Mutating a minibinder against a Crp/Fnr family regulator

Our target is a Crp/Fnr family transcriptional regulator from Cyanophyceae: MDLSVPDSLPSQLRDGANYQNFVAGQVLFHHRDPAKYIFALEVGRIRLVRYTCEGNLVVFQIVRAGESFAESALFTELYHCNAVVDVPSRVICYPKTVVWEVLQNNSDLALSFLRRFERKNQSLKTLLELRSIHSARDRILQYLLFSASPGETTIVFDRSYKDIANELGLSPETLYRTLAELEREKIITRHGRQVELVTPQI

Our starting binder, the first template, is: MRDERREELIEALLPRIEEEAEAIKELIRRLAKDSDDDDEEFLLLLEFLAEELEDFMRFAEWVLRRMEERERRRRRR

Every structure and binding effect here is computed rather than measured.

We begin with Ile10→Leu + Phe42→Met. The binder's Ile10 rests on target Leu111, and its Phe42 lies against target Leu128, Arg131 and Ser132. Predicted affinity is higher, and this mutant becomes the template. Leu10 has no lasting contact, while Met42 keeps the same partners. Flexible methionine may fit that helical surface better than a rigid ring, though either mutation could be responsible.

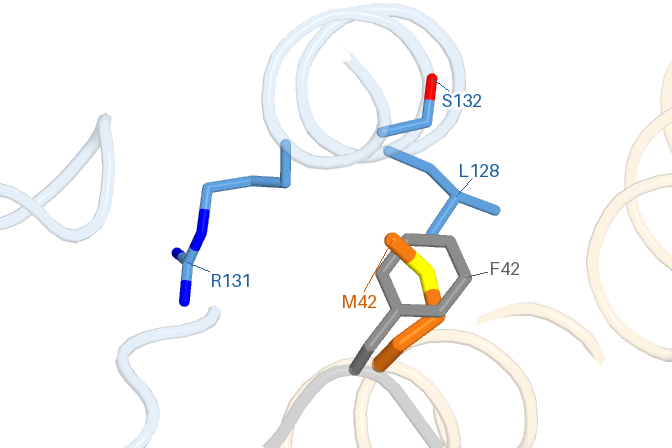
Phe42→Met beside target Leu128, Arg131 and Ser132, with the old side chain gray, the new one orange and target residues blue. Throughout, dashed lines are the polar contacts of just the one model drawn; only those that persist from model to model count as bonds in the text.

Next comes Arg16→Ala + Leu53→Arg + Ala60→Ser. Arg16 forms a salt bridge with target Glu118, though it sits near target Arg115. Leu53 and Ala60 only graze target Asn121 and Leu114, respectively. Computed binding goes down. Ser60 settles against Leu114, but Ala16 and Arg53 hardly reach the target. The lost salt bridge is one plausible cost, and the new charge at position 53 is another.

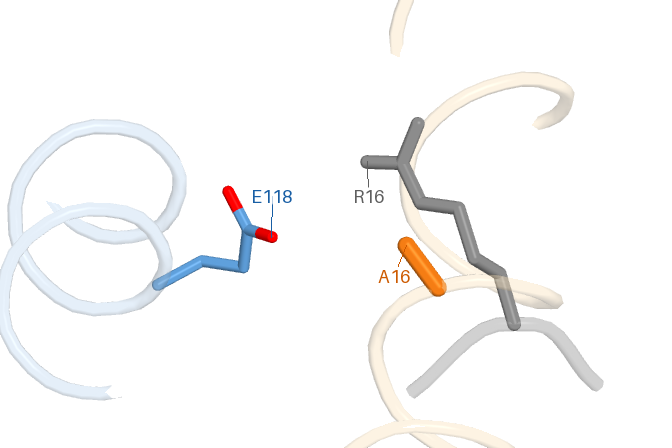
Arg16→Ala with target Glu118.

Now take Leu9→Lys + Glu41→Asp + Phe56→Met. Leu9 brushes target Arg115, Glu41 touches target Val58 and pairs with Arg131, and Phe56 covers target Leu114, Phe117, Glu118 and Asn121. The modelled interaction is essentially unchanged, so we keep the template. Lys9 reaches target Leu111, Asp41 gives up the salt bridge, and Met56 keeps all but Leu114. Small gains and losses may cancel.

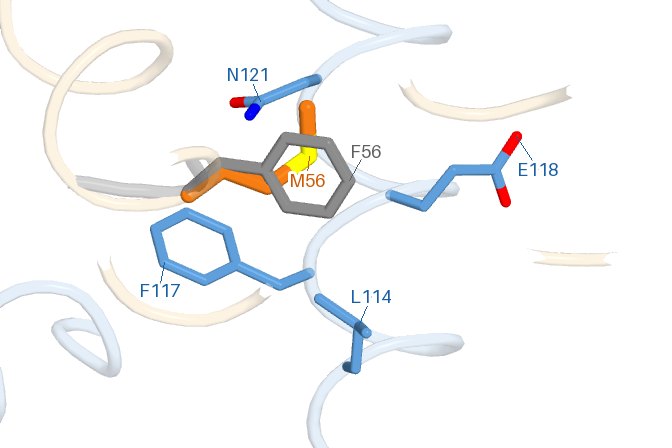
Phe56→Met among target Leu114, Phe117, Glu118 and Asn121.

In Glu40→Met + Glu51→Asn, we replace two acids. Glu40 touches target Thr52 and Cys53, hydrogen bonding to the latter's backbone, and Glu51 leans on target His80. Predicted affinity is lower. Asn51 still meets His80, but Met40 retains only Thr52. The likely cost is the hydrogen bond, which a nonpolar side chain is poorly suited to replace.

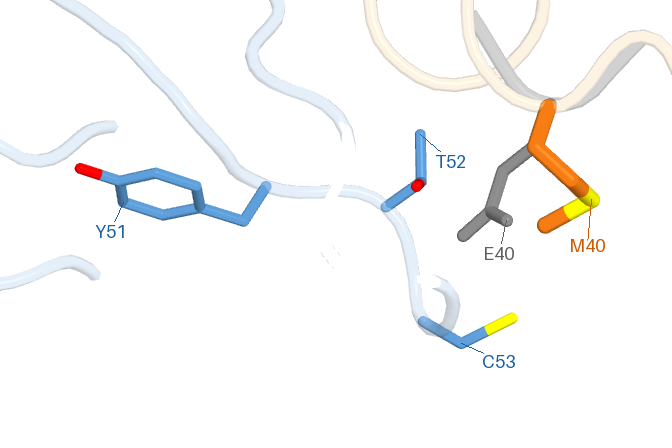
Glu40→Met near target Tyr51, Thr52 and Cys53.

What about Met42→Phe + Leu53→Met? Met42 sits against target Leu128, Arg131 and Ser132, and Leu53 just reaches target Asn121. The modelled interaction gets weaker. Phe42 has the same partners and Met53 engages Asn121, but binder Leu31 and Leu45 lose target Ser132 and Val58, respectively. The ring may crowd its neighbours, which would fit the first mutant, although neither comparison isolates position 42.

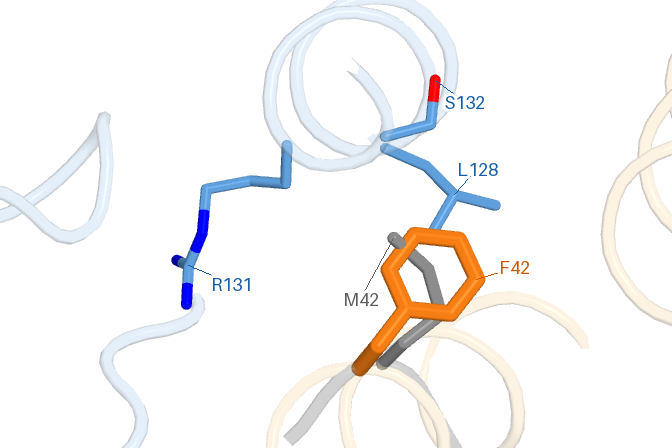
Met42→Phe against target Leu128, Arg131 and Ser132.

We turn to Leu9→Val + Arg16→Gln + Glu47→Leu. Leu9 skims target Arg115, while Arg16 and Glu47 form salt bridges with target Glu118 and Arg50, respectively. Here computed binding goes down. None of the replacements holds a steady contact. Neutral side chains cannot sustain those charge pairs, which probably explains the drop.

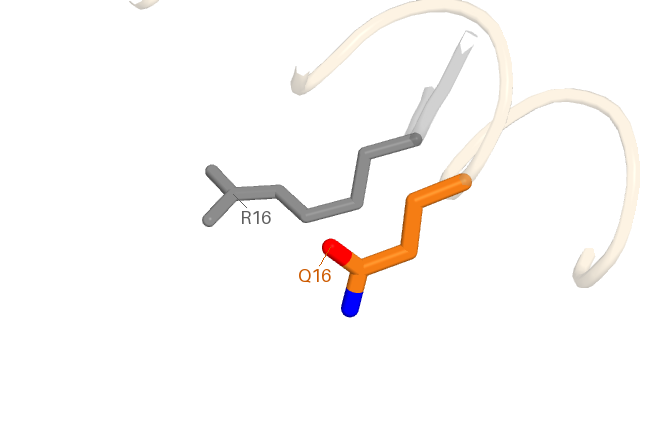
Arg16→Gln, with the old binder overlaid on the new pose and no target residue near enough to draw.

Consider Met1→Ile + Glu41→Phe + Phe48→Tyr. Met1 grazes target Asp108, and Glu41 meets target Val58 and pairs with Arg131. Phe48 nestles among target Phe60, His80, Cys81 and Leu124. This mutant has lower predicted affinity. Ile1 comes away, Phe41 keeps its neighbours without the salt bridge, and Tyr48 occupies the same site. The missing charge may matter, or tyrosine's hydroxyl may sit poorly in a largely nonpolar patch.

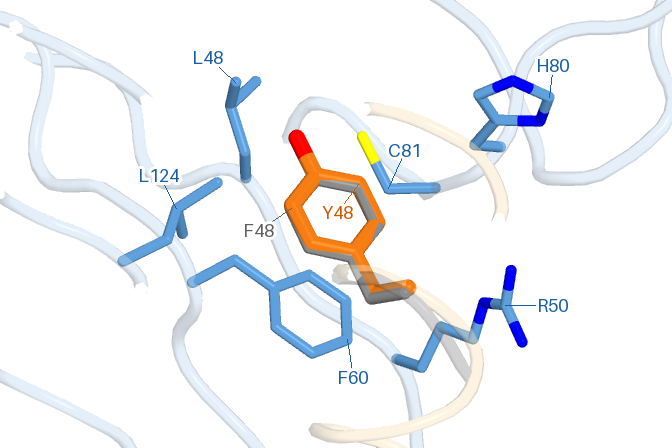
Phe48→Tyr among target residues including Phe60, His80, Cys81 and Leu124.

Then we have Glu19→Arg + Leu45→Glu + Asp55→Ala. Glu19 has no regular partner. Leu45 touches target Val58, Phe60, Leu128 and Arg131, while Asp55 touches target Ser72, Phe75 and Phe117 and hydrogen bonds to His80. The modelled interaction gets stronger, and all three mutations enter the template. Glu45 keeps Val58 and Leu128 and forms a salt bridge with Arg131. Ala55 stays on Ser72 and Phe117, and binder Glu52 takes over the bond to His80. Glutamate plausibly suits position 45 because its carbon stem can pack while its tip pairs with arginine, though we cannot separate the three effects.

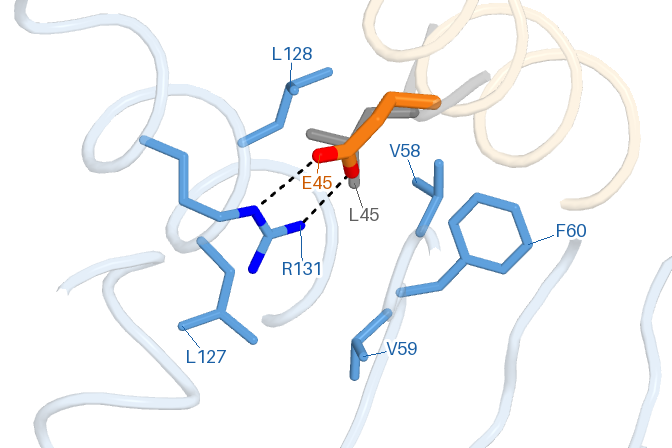
Leu45→Glu with target residues including Val58, Phe60, Leu128 and Arg131.

On this template we try Glu45→Val + Val63→Ile. Glu45 has the contacts we just met, and Val63 lies on target Leu111 and Leu114. Computed binding goes down. Ile63 adds target Ala110, and Val45 touches target Phe60 and Leu128, leaving Arg131 to pair with binder Glu41. That substitute salt bridge may be worth less than one from position 45.

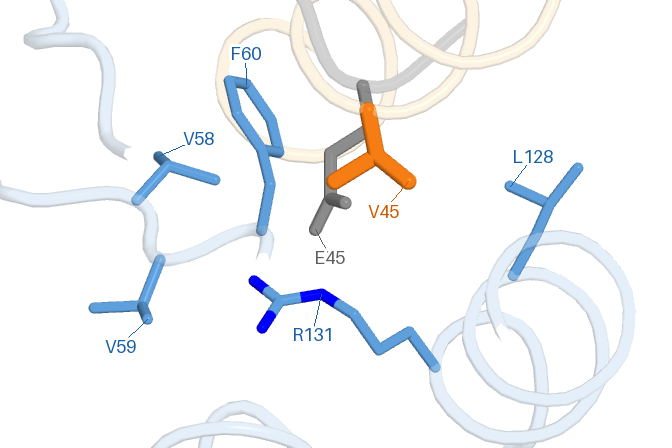
Glu45→Val near target Val58, Phe60, Leu128 and Arg131.

The next mutant is Ile24→Leu + Glu41→Pro. Ile24 contacts target Lys125, and Glu41 contacts target Val58. Predicted affinity comes out lower. Leu24 loses its hold, while Pro41 touches both Val58 and target Thr52. Leucine's different branching may fit less well, and proline, lacking a backbone NH, may disturb the early part of the binder's second helix.

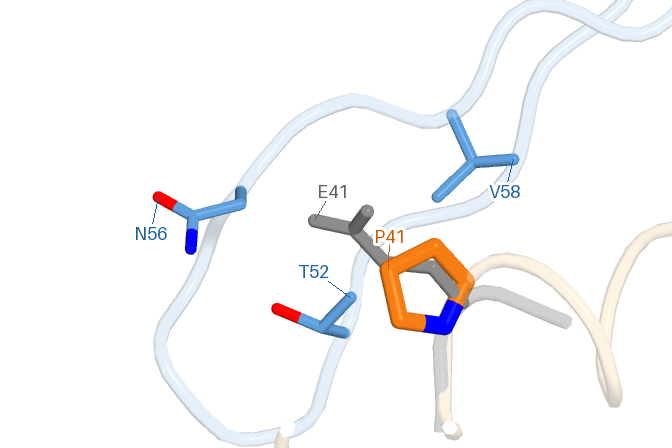
Glu41→Pro beside target Thr52, Asn56 and Val58.

Now look at Glu51→Asn + Phe56→His. Glu51 rests on target His80, and Phe56 on target Leu114, Phe117, Glu118 and Asn121. Computed binding goes up, making this the template. Asn51 stays with His80, while His56 touches target Phe117 and Lys120 and hydrogen bonds to Asn121. A ring with polar nitrogens seems suited to this mixed surface. Asn51 also appeared in a mutant with lower predicted affinity, so histidine is the tempting explanation, but it is never tested alone.

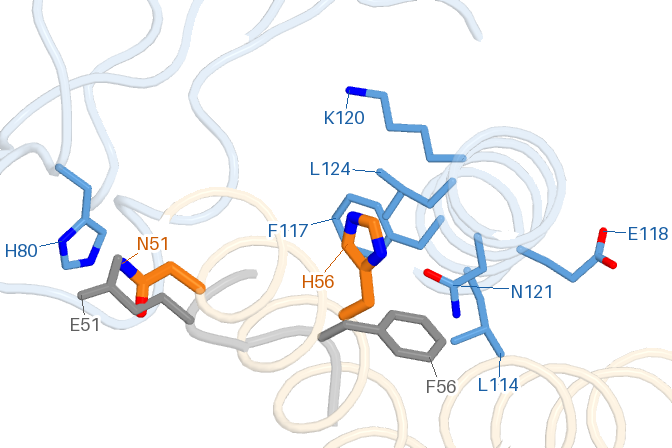
Glu51→Asn + Phe56→His with target residues including His80, Phe117, Lys120 and Asn121.

That brings us to His56→Tyr + Arg58→Lys. His56 bonds to target Asn121, and Arg58 lies against target Phe75 and hydrogen bonds to its backbone. The modelled interaction gets weaker. Tyr56 recovers the contacts phenylalanine had, and Lys58 still touches Phe75, but both hydrogen bonds disappear, as does binder Arg6's salt bridge with target Asp108. Keeping a ring and a positive charge is apparently not enough without the hydrogen bonding geometry.

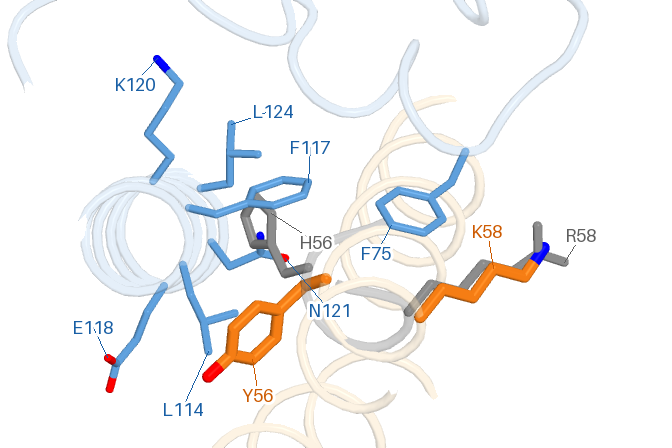
His56→Tyr + Arg58→Lys with target residues including Phe75, Phe117 and Asn121.

In Met1→Lys + Arg16→Tyr + Asn51→Glu, the outgoing residues touch target Leu111, Glu118 and His80, respectively. We get lower predicted affinity. Tyr16 hydrogen bonds to target Gln122 and Glu51 keeps His80, but Lys1 finds no stable partner, and binder Arg6, Leu9 and Leu13 each shed contact. A looser first helix may outweigh the new bond.

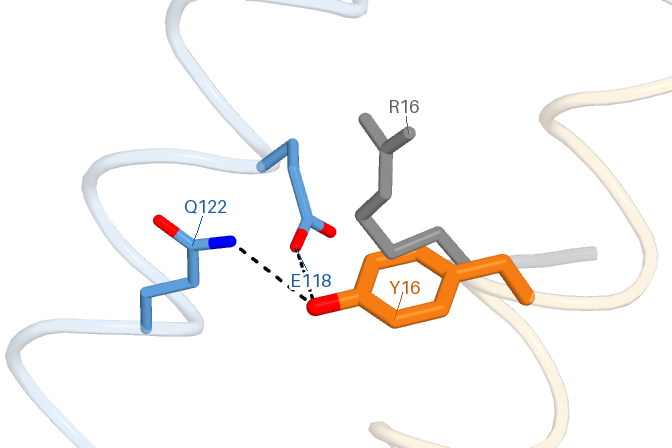
Arg16→Tyr near target Glu118 and Gln122.

Here is Leu31→Gln + Glu45→Asp + Glu47→Gln. Leu31 lies on target Arg131 and Ser132, Glu45 touches target Phe60 and pairs with Arg131, and Glu47 pairs with target Arg50. Computed binding goes down sharply. Gln31 keeps Ser132 and bonds to the backbone of target Leu128. The shorter Asp45 preserves its salt bridge but loses Phe60, and neutral Gln47 scarcely meets Arg50. Reduced packing and a lost charge pair probably add up.

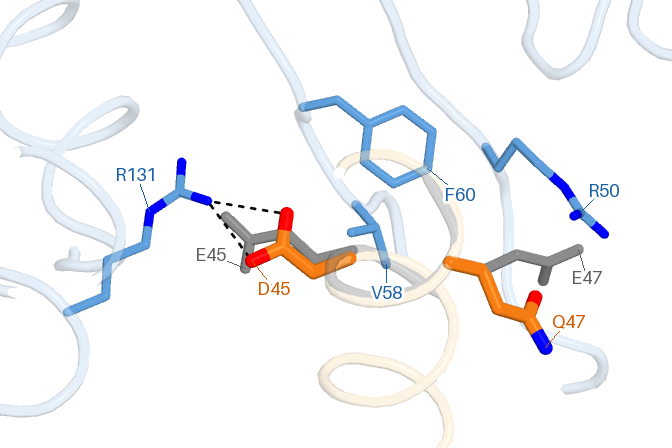
Glu45→Asp + Glu47→Gln with target Arg50, Val58, Phe60 and Arg131.

We move to Arg6→Gln + Leu13→Ala. Arg6 touches target Ser107 and pairs with Asp108, while Leu13 spans target Leu114, Arg115 and Glu118. The modelled interaction gets much weaker. Gln6 offers Asp108 only a hydrogen bond, and little Ala13 makes no sustained contact. The first helix seems to lose a charged anchor and a hydrophobic one together.

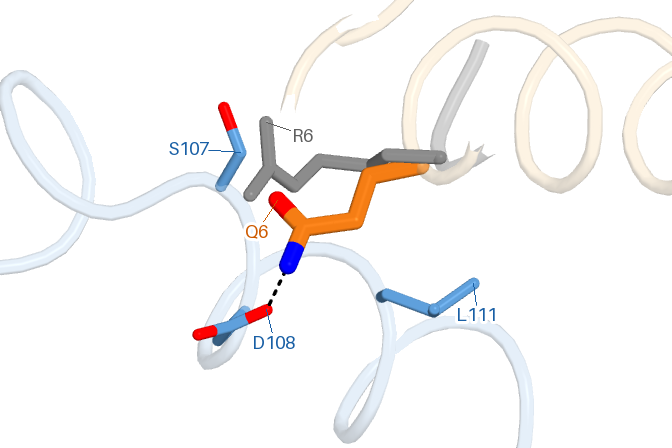
Arg6→Gln beside target Ser107, Asp108 and Leu111.

Our best design therefore carries Ile10→Leu + Glu19→Arg + Phe42→Met + Leu45→Glu + Glu51→Asn + Asp55→Ala + Phe56→His. Its predicted affinity is far higher than at the start, and its interface is modelled with confidence.

Its sequence is: MRDERREELLEALLPRIEREAEAIKELIRRLAKDSDDDDEEMLLELEFLANELEAHMRFAEWVLRRMEERERRRRRR

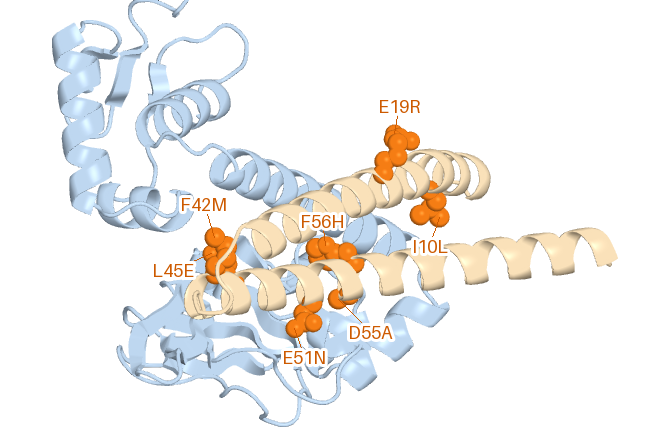
The final complex, with the target pale blue, the binder pale orange and side chains that differ from the start as orange spheres.

So what does this target want? The predictions favor two helices laying hydrophobic side chains along its surface. Binder Leu9, Leu10, Leu13 and Ile17 cover the stretch around target Leu111 and Leu114, and binder Ile24, Leu27 and Leu31 continue toward target Ser132. On the second helix, Phe48 meets target Phe60, while Phe59 and Trp62, neither mutated here, share target Leu103.

Around that core, the predictions favor matched charges: binder Arg6 with target Asp108, Glu47 with target Arg50, and Glu45, long enough to pack as well, with target Arg131. They also favor hydrogen bonds from binder Glu40, His56 and Arg58, flexible methionine at 42 and small alanine at 55.

They argue against neutralizing those charge pairs, shrinking Leu13 or Glu45, putting proline at 41, and assuming that a similar side chain will preserve a hydrogen bond. Since every mutant combines mutations, each of these preferences remains an inference.